The target was the UBX domain-containing protein of Haemonchus placei.

Target sequence: MCISRRGGLIFFICFFKEARKAKASGLPPPEASAPTQASSSPAPKTEYKEAMIQVRLPSGQAVRQSFGASEPLSAVRLWLEINHSDGTPFSLLMPFPRKLMTDEDYDKPLKELGLVPSANFVMTR

Starting minibinder sequence: SFLEQQLERNFDMRERVVEQNLELERRVAAAGGPSRAARAEQERLYQEYQRYNRAIKELMAELERLQ

Folding the sequences together gives this model.
Amino acid sequence: MCISRRGGLIFFICFFKEARKAKASGLPPPEASAPTQASSSPAPKTEYKEAMIQVRLPSGQAVRQSFGASEPLSAVRLWLEINHSDGTPFSLLMPFPRKLMTDEDYDKPLKELGLVPSANFVMTR
Amino acid sequence: SFLEQQLERNFDMRERVVEQNLELERRVAAAGGPSRAARAEQERLYQEYQRYNRAIKELMAELERLQ
């Protein structure tokens, strides 16, 4: 039985359900509350031409739509107004990091806002 | 295809992490601030979000290469 502490979910041992008699680790894992972003993964060199934008509606339903990377965020907002809004005013919230989109953001292309190749929003009133 | 299926799966999982975080934020606000356990959970959710987000980026890049 795996006995996890803070951050134990990052160990594959719990995921593999190791059957050995393992004692709980007494060592606290280092806390990485802020990503230092020192990790360099072999990111693909492919230029992304589209962004897959996913939006959580107030109903709890999530909807997805693809947009061009050079399209403005206002295109995403228009899509929501036409297809998934009841006419009530709403805002777009980026959940991680938490940011409420402003009027300046809506004029910027998706790639400038860091939303390419994919991003998640919450539709909030 | 297999990659598209995996991609859809990761989109769904990322969305579920967002849902869990929104619910946690509501509980934190109702309690007047984050407890130690709530902050640990927020950090765990953030790490899971980033993991799915990286997987999505990798899958989309692979799909682009195959086009």

All structures and affinity outcomes here are predictions, with no measurements behind them.

The first candidate gave the binder histidine in place of Arg14, lysine in place of Glu19, histidine in place of Tyr46 and methionine in place of Tyr49. Predicted affinity was lower than for its parent, the starting design, which was retained. In a different pose, Lys19 lay against the target's Phe96, its reversed charge unable to keep the salt bridge to target Arg56. His14 still hydrogen-bonded to target Ser118, but the second helix lost its tyrosine contacts with Phe96. Either loss could have mattered.

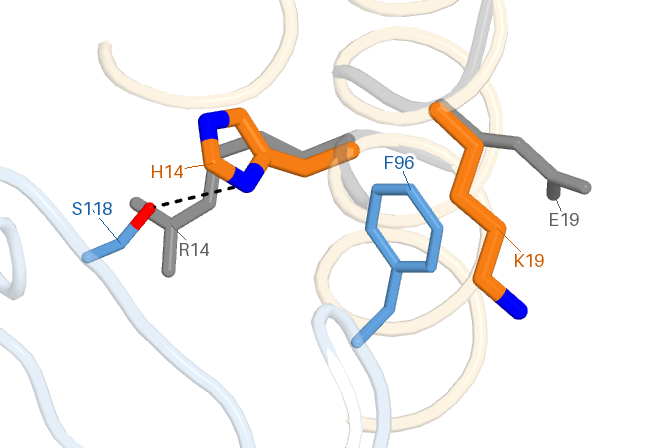
Histidine in place of Arg14 and lysine in place of Glu19, with old side chains gray, new ones orange, and target Phe96 and Ser118 blue. Only one of the repeated predictions is pictured each time, with dashes for its possible hydrogen bonds; only those that persist from model to model count as bonds in the text.

Next came lysine in place of Glu8, tyrosine in place of Arg14, leucine in place of Val18 and valine in place of Arg36. Predicted affinity was far lower, and the edits were dropped. In the parent, Glu8 paired with target Arg64 and Val18 rested on target Pro95. Charge repulsion or crowding was plausible, but the candidate could not be placed reliably enough to tell.

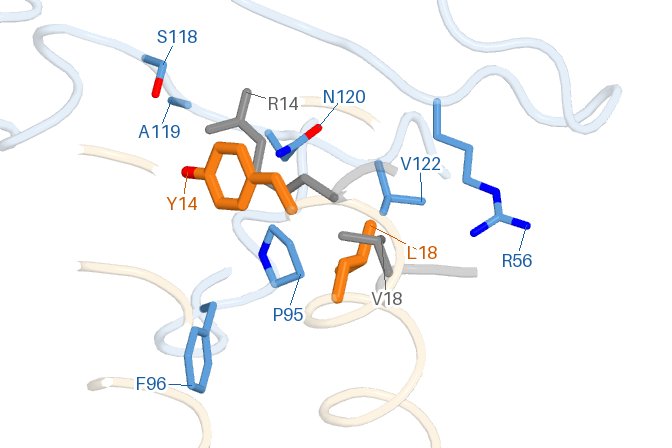
Tyrosine in place of Arg14 and leucine in place of Val18, with target Pro95, Ser118 and Asn120.

Methionine in place of Glu64 gave higher predicted affinity, and this candidate became the parent. Near the end of the second helix, the glutamate had made no stable contact, whereas methionine settled against target Thr46 and Tyr48. Its flexible, nonpolar side chain probably suited the aromatic ring. The pose also shifted, bringing binder Arg14 against target Asn120 and binder Lys57 against Tyr48.

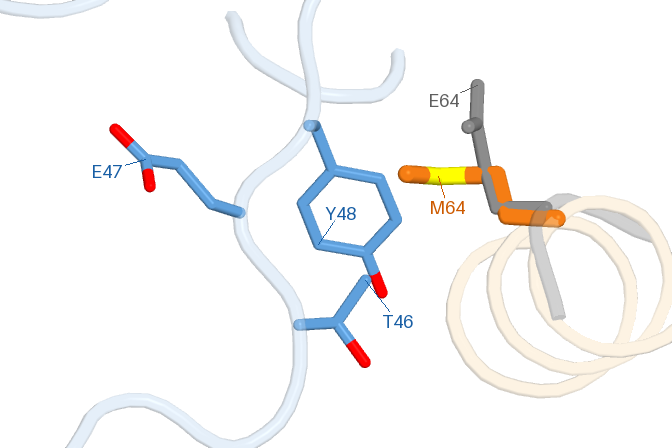
Methionine in place of Glu64, with target Thr46, Glu47 and Tyr48.

A candidate with glutamine in place of Phe11, histidine in place of Glu15, isoleucine in place of Leu45 and proline in place of Lys57 had about the same predicted affinity and was not kept. Position 11 lost target Met52. His15 gave up the salt bridge to target Arg56 but hydrogen-bonded to the backbone of target Gly60, while Pro57 preserved a backbone hydrogen bond to target Tyr48. Gains and losses may have cancelled.

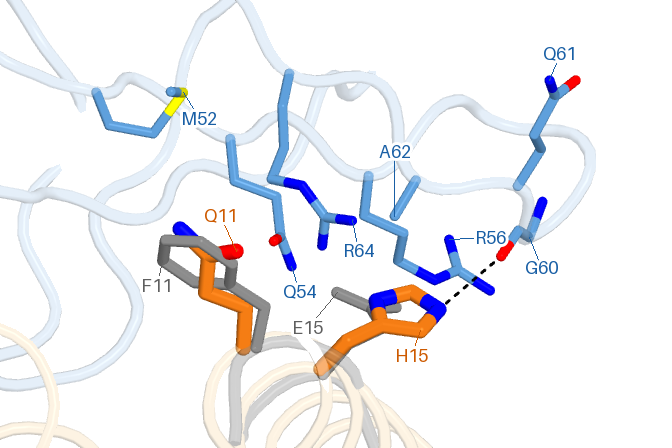
Histidine in place of Glu15 and glutamine in place of Phe11, with target Met52, Arg56, Gly60 and Arg64.

With leucine in place of Gln6, predicted affinity was essentially unchanged, and the parent stood. The glutamine, early in the first helix, had touched target Leu27, while leucine found no lasting partner. That contact apparently contributed little.

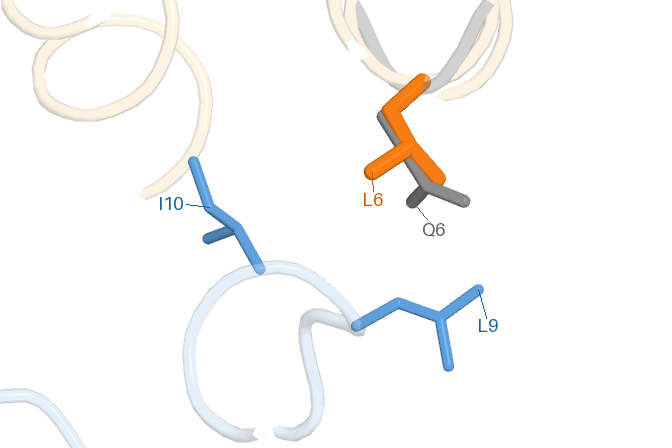
Leucine in place of Gln6, with target Leu9 and Ile10.

Methionine in place of Phe2, glutamate in place of Val18, proline in place of Glu19 and leucine in place of Tyr49 were tried together. The candidate was discarded with much lower predicted affinity. No dependable pose emerged, leaving only the parent's contacts as clues. Glu18 would put a charge beside the target's nonpolar Pro95, while Pro19 would remove the salt bridge to target Arg56 and might distort the first helix.

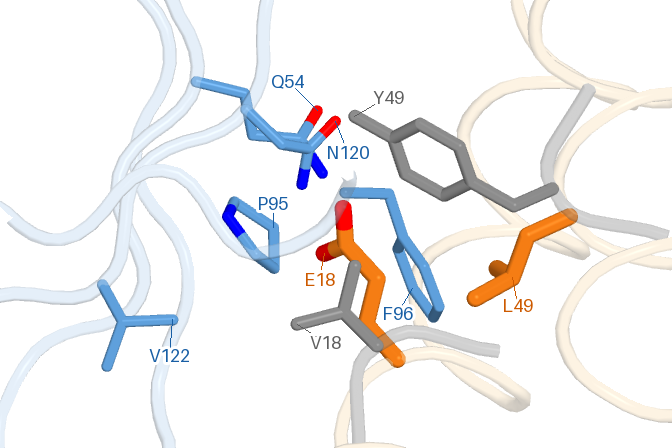
Glutamate in place of Val18 and leucine in place of Tyr49, overlaid on the parent's pose with target Pro95, Phe96 and Asn120.

Another candidate combined asparagine in place of Glu8, asparagine in place of Arg14, glutamate in place of Tyr49 and leucine in place of Met60. Its predicted affinity was far lower, so the parent remained. Every replaced residue had touched the target: Glu8 at Arg64, Arg14 at Ser118 and Asn120, Tyr49 at Phe96 and Asn120, and Met60 at Pro117. Short, neutral asparagines might not sustain those polar links, and glutamate seemed ill suited to Phe96, but the pose was too uncertain to confirm either idea.

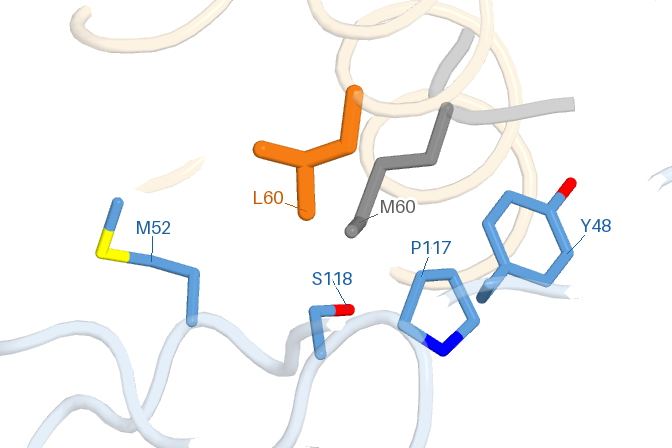
Leucine in place of Met60, with target Tyr48, Met52 and Pro117.

Histidine in place of Gln42, aspartate in place of Asn53, alanine in place of Lys57 and glutamine in place of Met64 came next. Predicted affinity was higher, and all four edits passed into the new parent. His42 reached the target's Phe12, Phe16 and Phe96, while Asp53 only grazed target Ser118. Ala57 kept both the backbone hydrogen bond to target Tyr48 and the contact with Pro117, suggesting that a long side chain was unnecessary there.

Gln64 exchanged methionine's packing for hydrogen bonds to the backbone of target Glu47 and Lys49, a natural role for an amide beside a loop. As the pose shifted, binder Met60 gained target Met52, while binder Arg14 and Val18 lost target Asn120. No single edit could be credited.

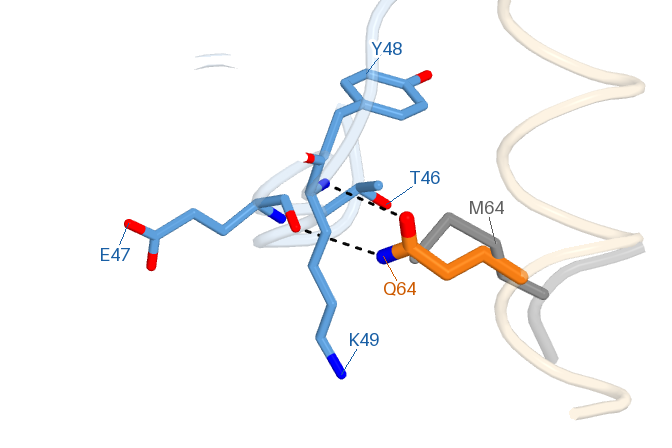
Glutamine in place of Met64, with target Thr46, Glu47, Tyr48 and Lys49.

Putting glutamine back in place of His42 left predicted affinity about level, and the parent kept its histidine. The contacts with the target's phenylalanines disappeared at no evident cost, so the preceding gain probably owed more to the other edits.

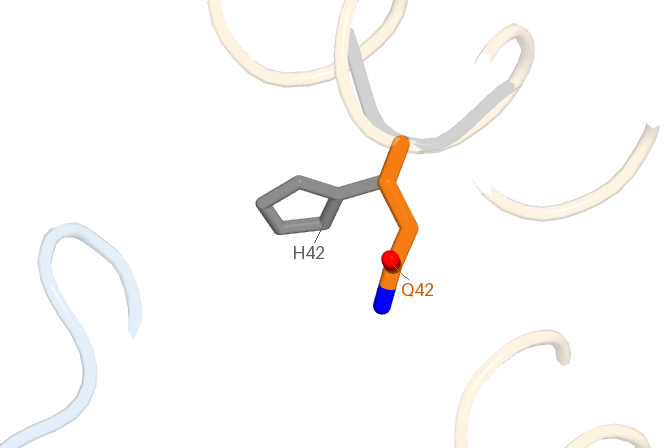
Glutamine in place of His42 on the binder.

Tyrosine in place of His42 made no appreciable difference to predicted affinity and was not adopted. It touched target Phe96 but lost Phe12 and Phe16, further suggesting that these two mattered little.

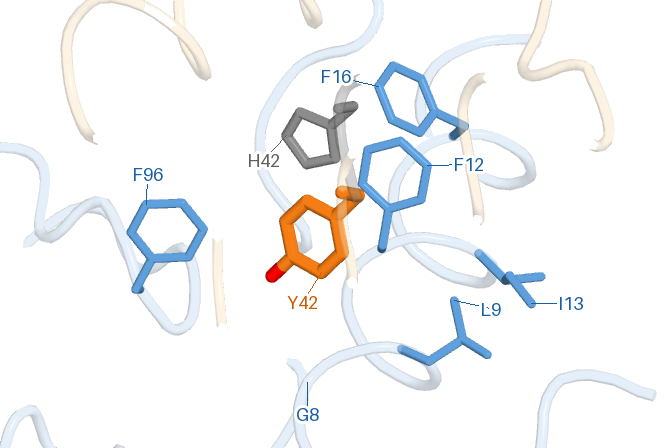
Tyrosine in place of His42, with target Phe12, Phe16 and Phe96.

The next candidate carried glutamine in place of Phe11, tyrosine in place of Val18, glutamine in place of Glu43 and methionine in place of Ala61. Predicted affinity was much lower, and it was set aside. No trustworthy pose was found. Since Gln11 had been tolerated in another combination, added bulk seemed a likelier cause, either at position 18 against target Pro95 or at position 61 against target Thr46 and Tyr48.

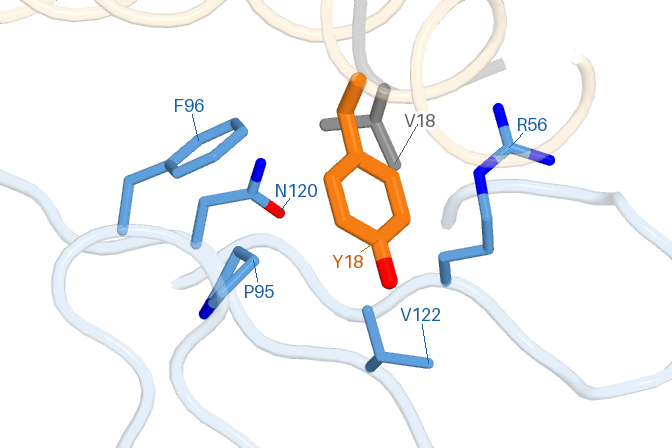
Tyrosine in place of Val18, with target Pro95, Phe96 and Asn120.

Glycine in place of Glu15, glutamate in place of Pro34, tyrosine in place of Arg39 and tyrosine in place of Gln64 together gave far lower predicted affinity, and none was carried forward. Gly15 made only a backbone hydrogen bond to target Arg56, losing the salt bridge and packing, and may have loosened the helix. Tyr64 leaned on target Thr46 without glutamine's hydrogen bonds to the loop. Binder Phe11 also lost its backbone bond to target Gln54, and binder Ala57 and Met60 lost packing, so the damage appeared to span both helices.

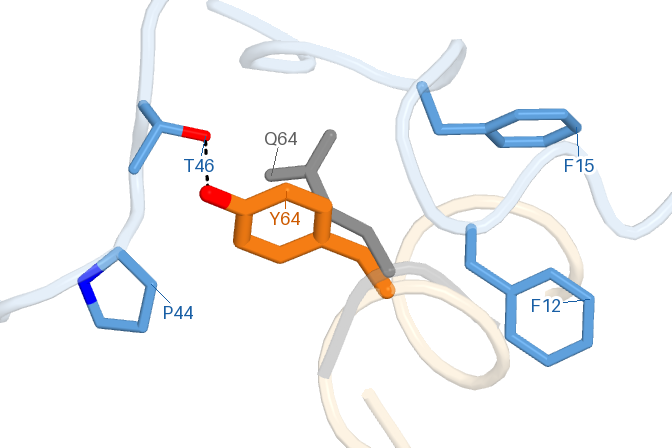
Tyrosine in place of Gln64, with target Phe12, Phe15, Pro44 and Thr46.

For tyrosine in place of Glu25, predicted affinity was similar to that of the parent, which stayed. A salt bridge with target Arg98 became packing against the same residue, and binder Val18 regained target Asn120. Aromatic rings can lie favorably along arginine, which may have offset the lost charge pair.

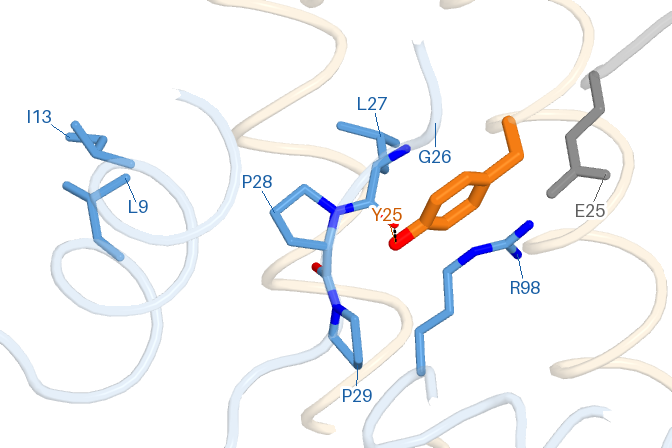
Tyrosine in place of Glu25, with target Arg98, Leu27 and Pro28.

Glycine in place of Ala38 scarcely moved predicted affinity and was not retained. The alanine had only brushed target Phe16, so removing its methyl group presumably sacrificed little.

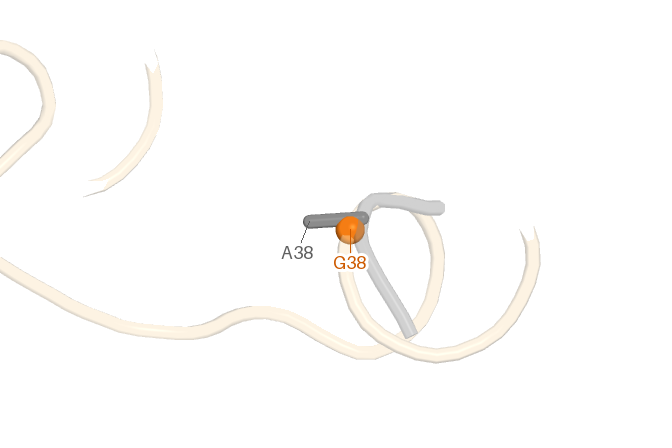
Glycine in place of Ala38 on the binder.

With arginine in place of Glu43, predicted affinity held steady, and the parent was kept. Neither side chain engaged the target consistently, which probably explained why reversing this charge on the second helix was tolerated.

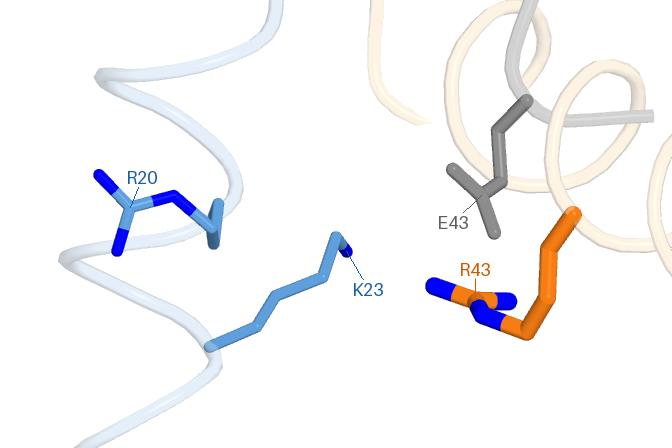
Arginine in place of Glu43, with target Arg20 and Lys23.

Tyrosine in place of Glu43 yielded comparable predicted affinity and was passed over. Like the glutamate, the ring found no stable partner on the target.

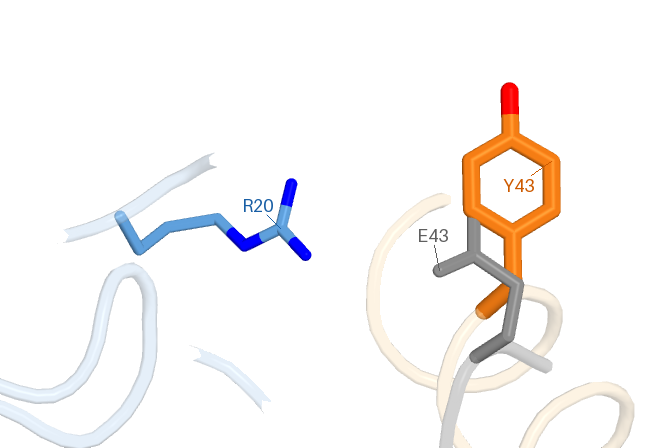
Tyrosine in place of Glu43, with target Arg20.

Methionine in place of Phe11 left predicted affinity about the same, so phenylalanine stayed. Methionine preserved the packing against target Met52 and Arg64 and the backbone hydrogen bond to Gln54, although binder Tyr49 lost target Asn120. An aromatic ring appeared dispensable here.

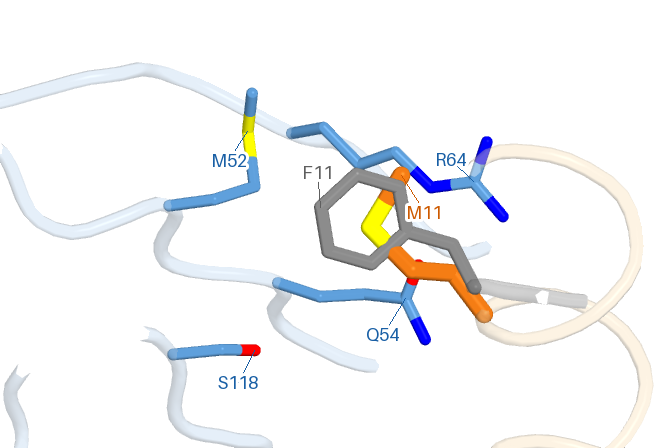
Methionine in place of Phe11, with target Met52, Gln54 and Arg64.

The best design overall carried histidine in place of Gln42, aspartate in place of Asn53, alanine in place of Lys57 and glutamine in place of Glu64. Its predicted affinity was far higher than the starting design's, and its interface was modelled with confidence.

Final sequence: SFLEQQLERNFDMRERVVEQNLELERRVAAAGGPSRAARAEHERLYQEYQRYDRAIAELMAELQRLQ

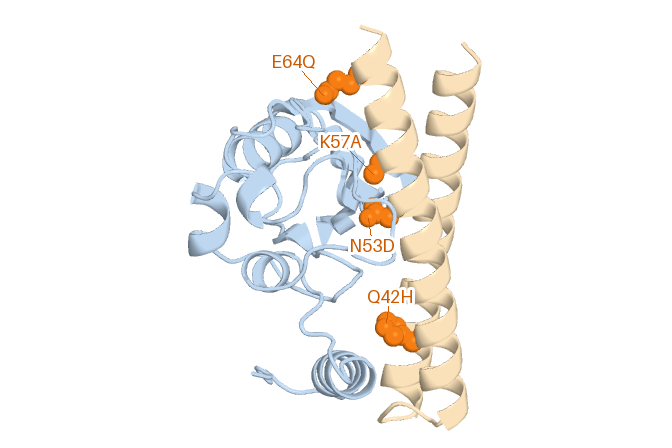
The final complex, with the target pale blue, the binder pale orange and side chains that differ from the start as orange spheres.

The predictions favored keeping the binder's first helix as it began, with Glu8, Asp12, Glu15 and Glu19 facing target Arg64 and Arg56, Arg14 hydrogen-bonding to target Ser118, and a compact Val18 on target Pro95. Position 11 accepted phenylalanine or methionine, and position 25 glutamate or tyrosine. On the second helix, they favored tyrosines at 46 and 49 against target Phe96, and nonpolar residues at 57, 60 and 61 near target Pro117 and Tyr48. Position 64 offered the clearest gain: methionine outperformed glutamate beside the target loop from Thr46 to Lys49, and the best design hydrogen-bonded to that loop through glutamine. Single edits at binder positions 6, 38, 42 and 43 mattered little.

The predictions disfavored candidates that removed the acids at binder positions 8 or 19, enlarged or charged Val18, replaced Arg14 or Tyr49, or put glycine or proline in the middle of the first helix. Each of those edits came with others, so they remain suspects rather than isolated causes.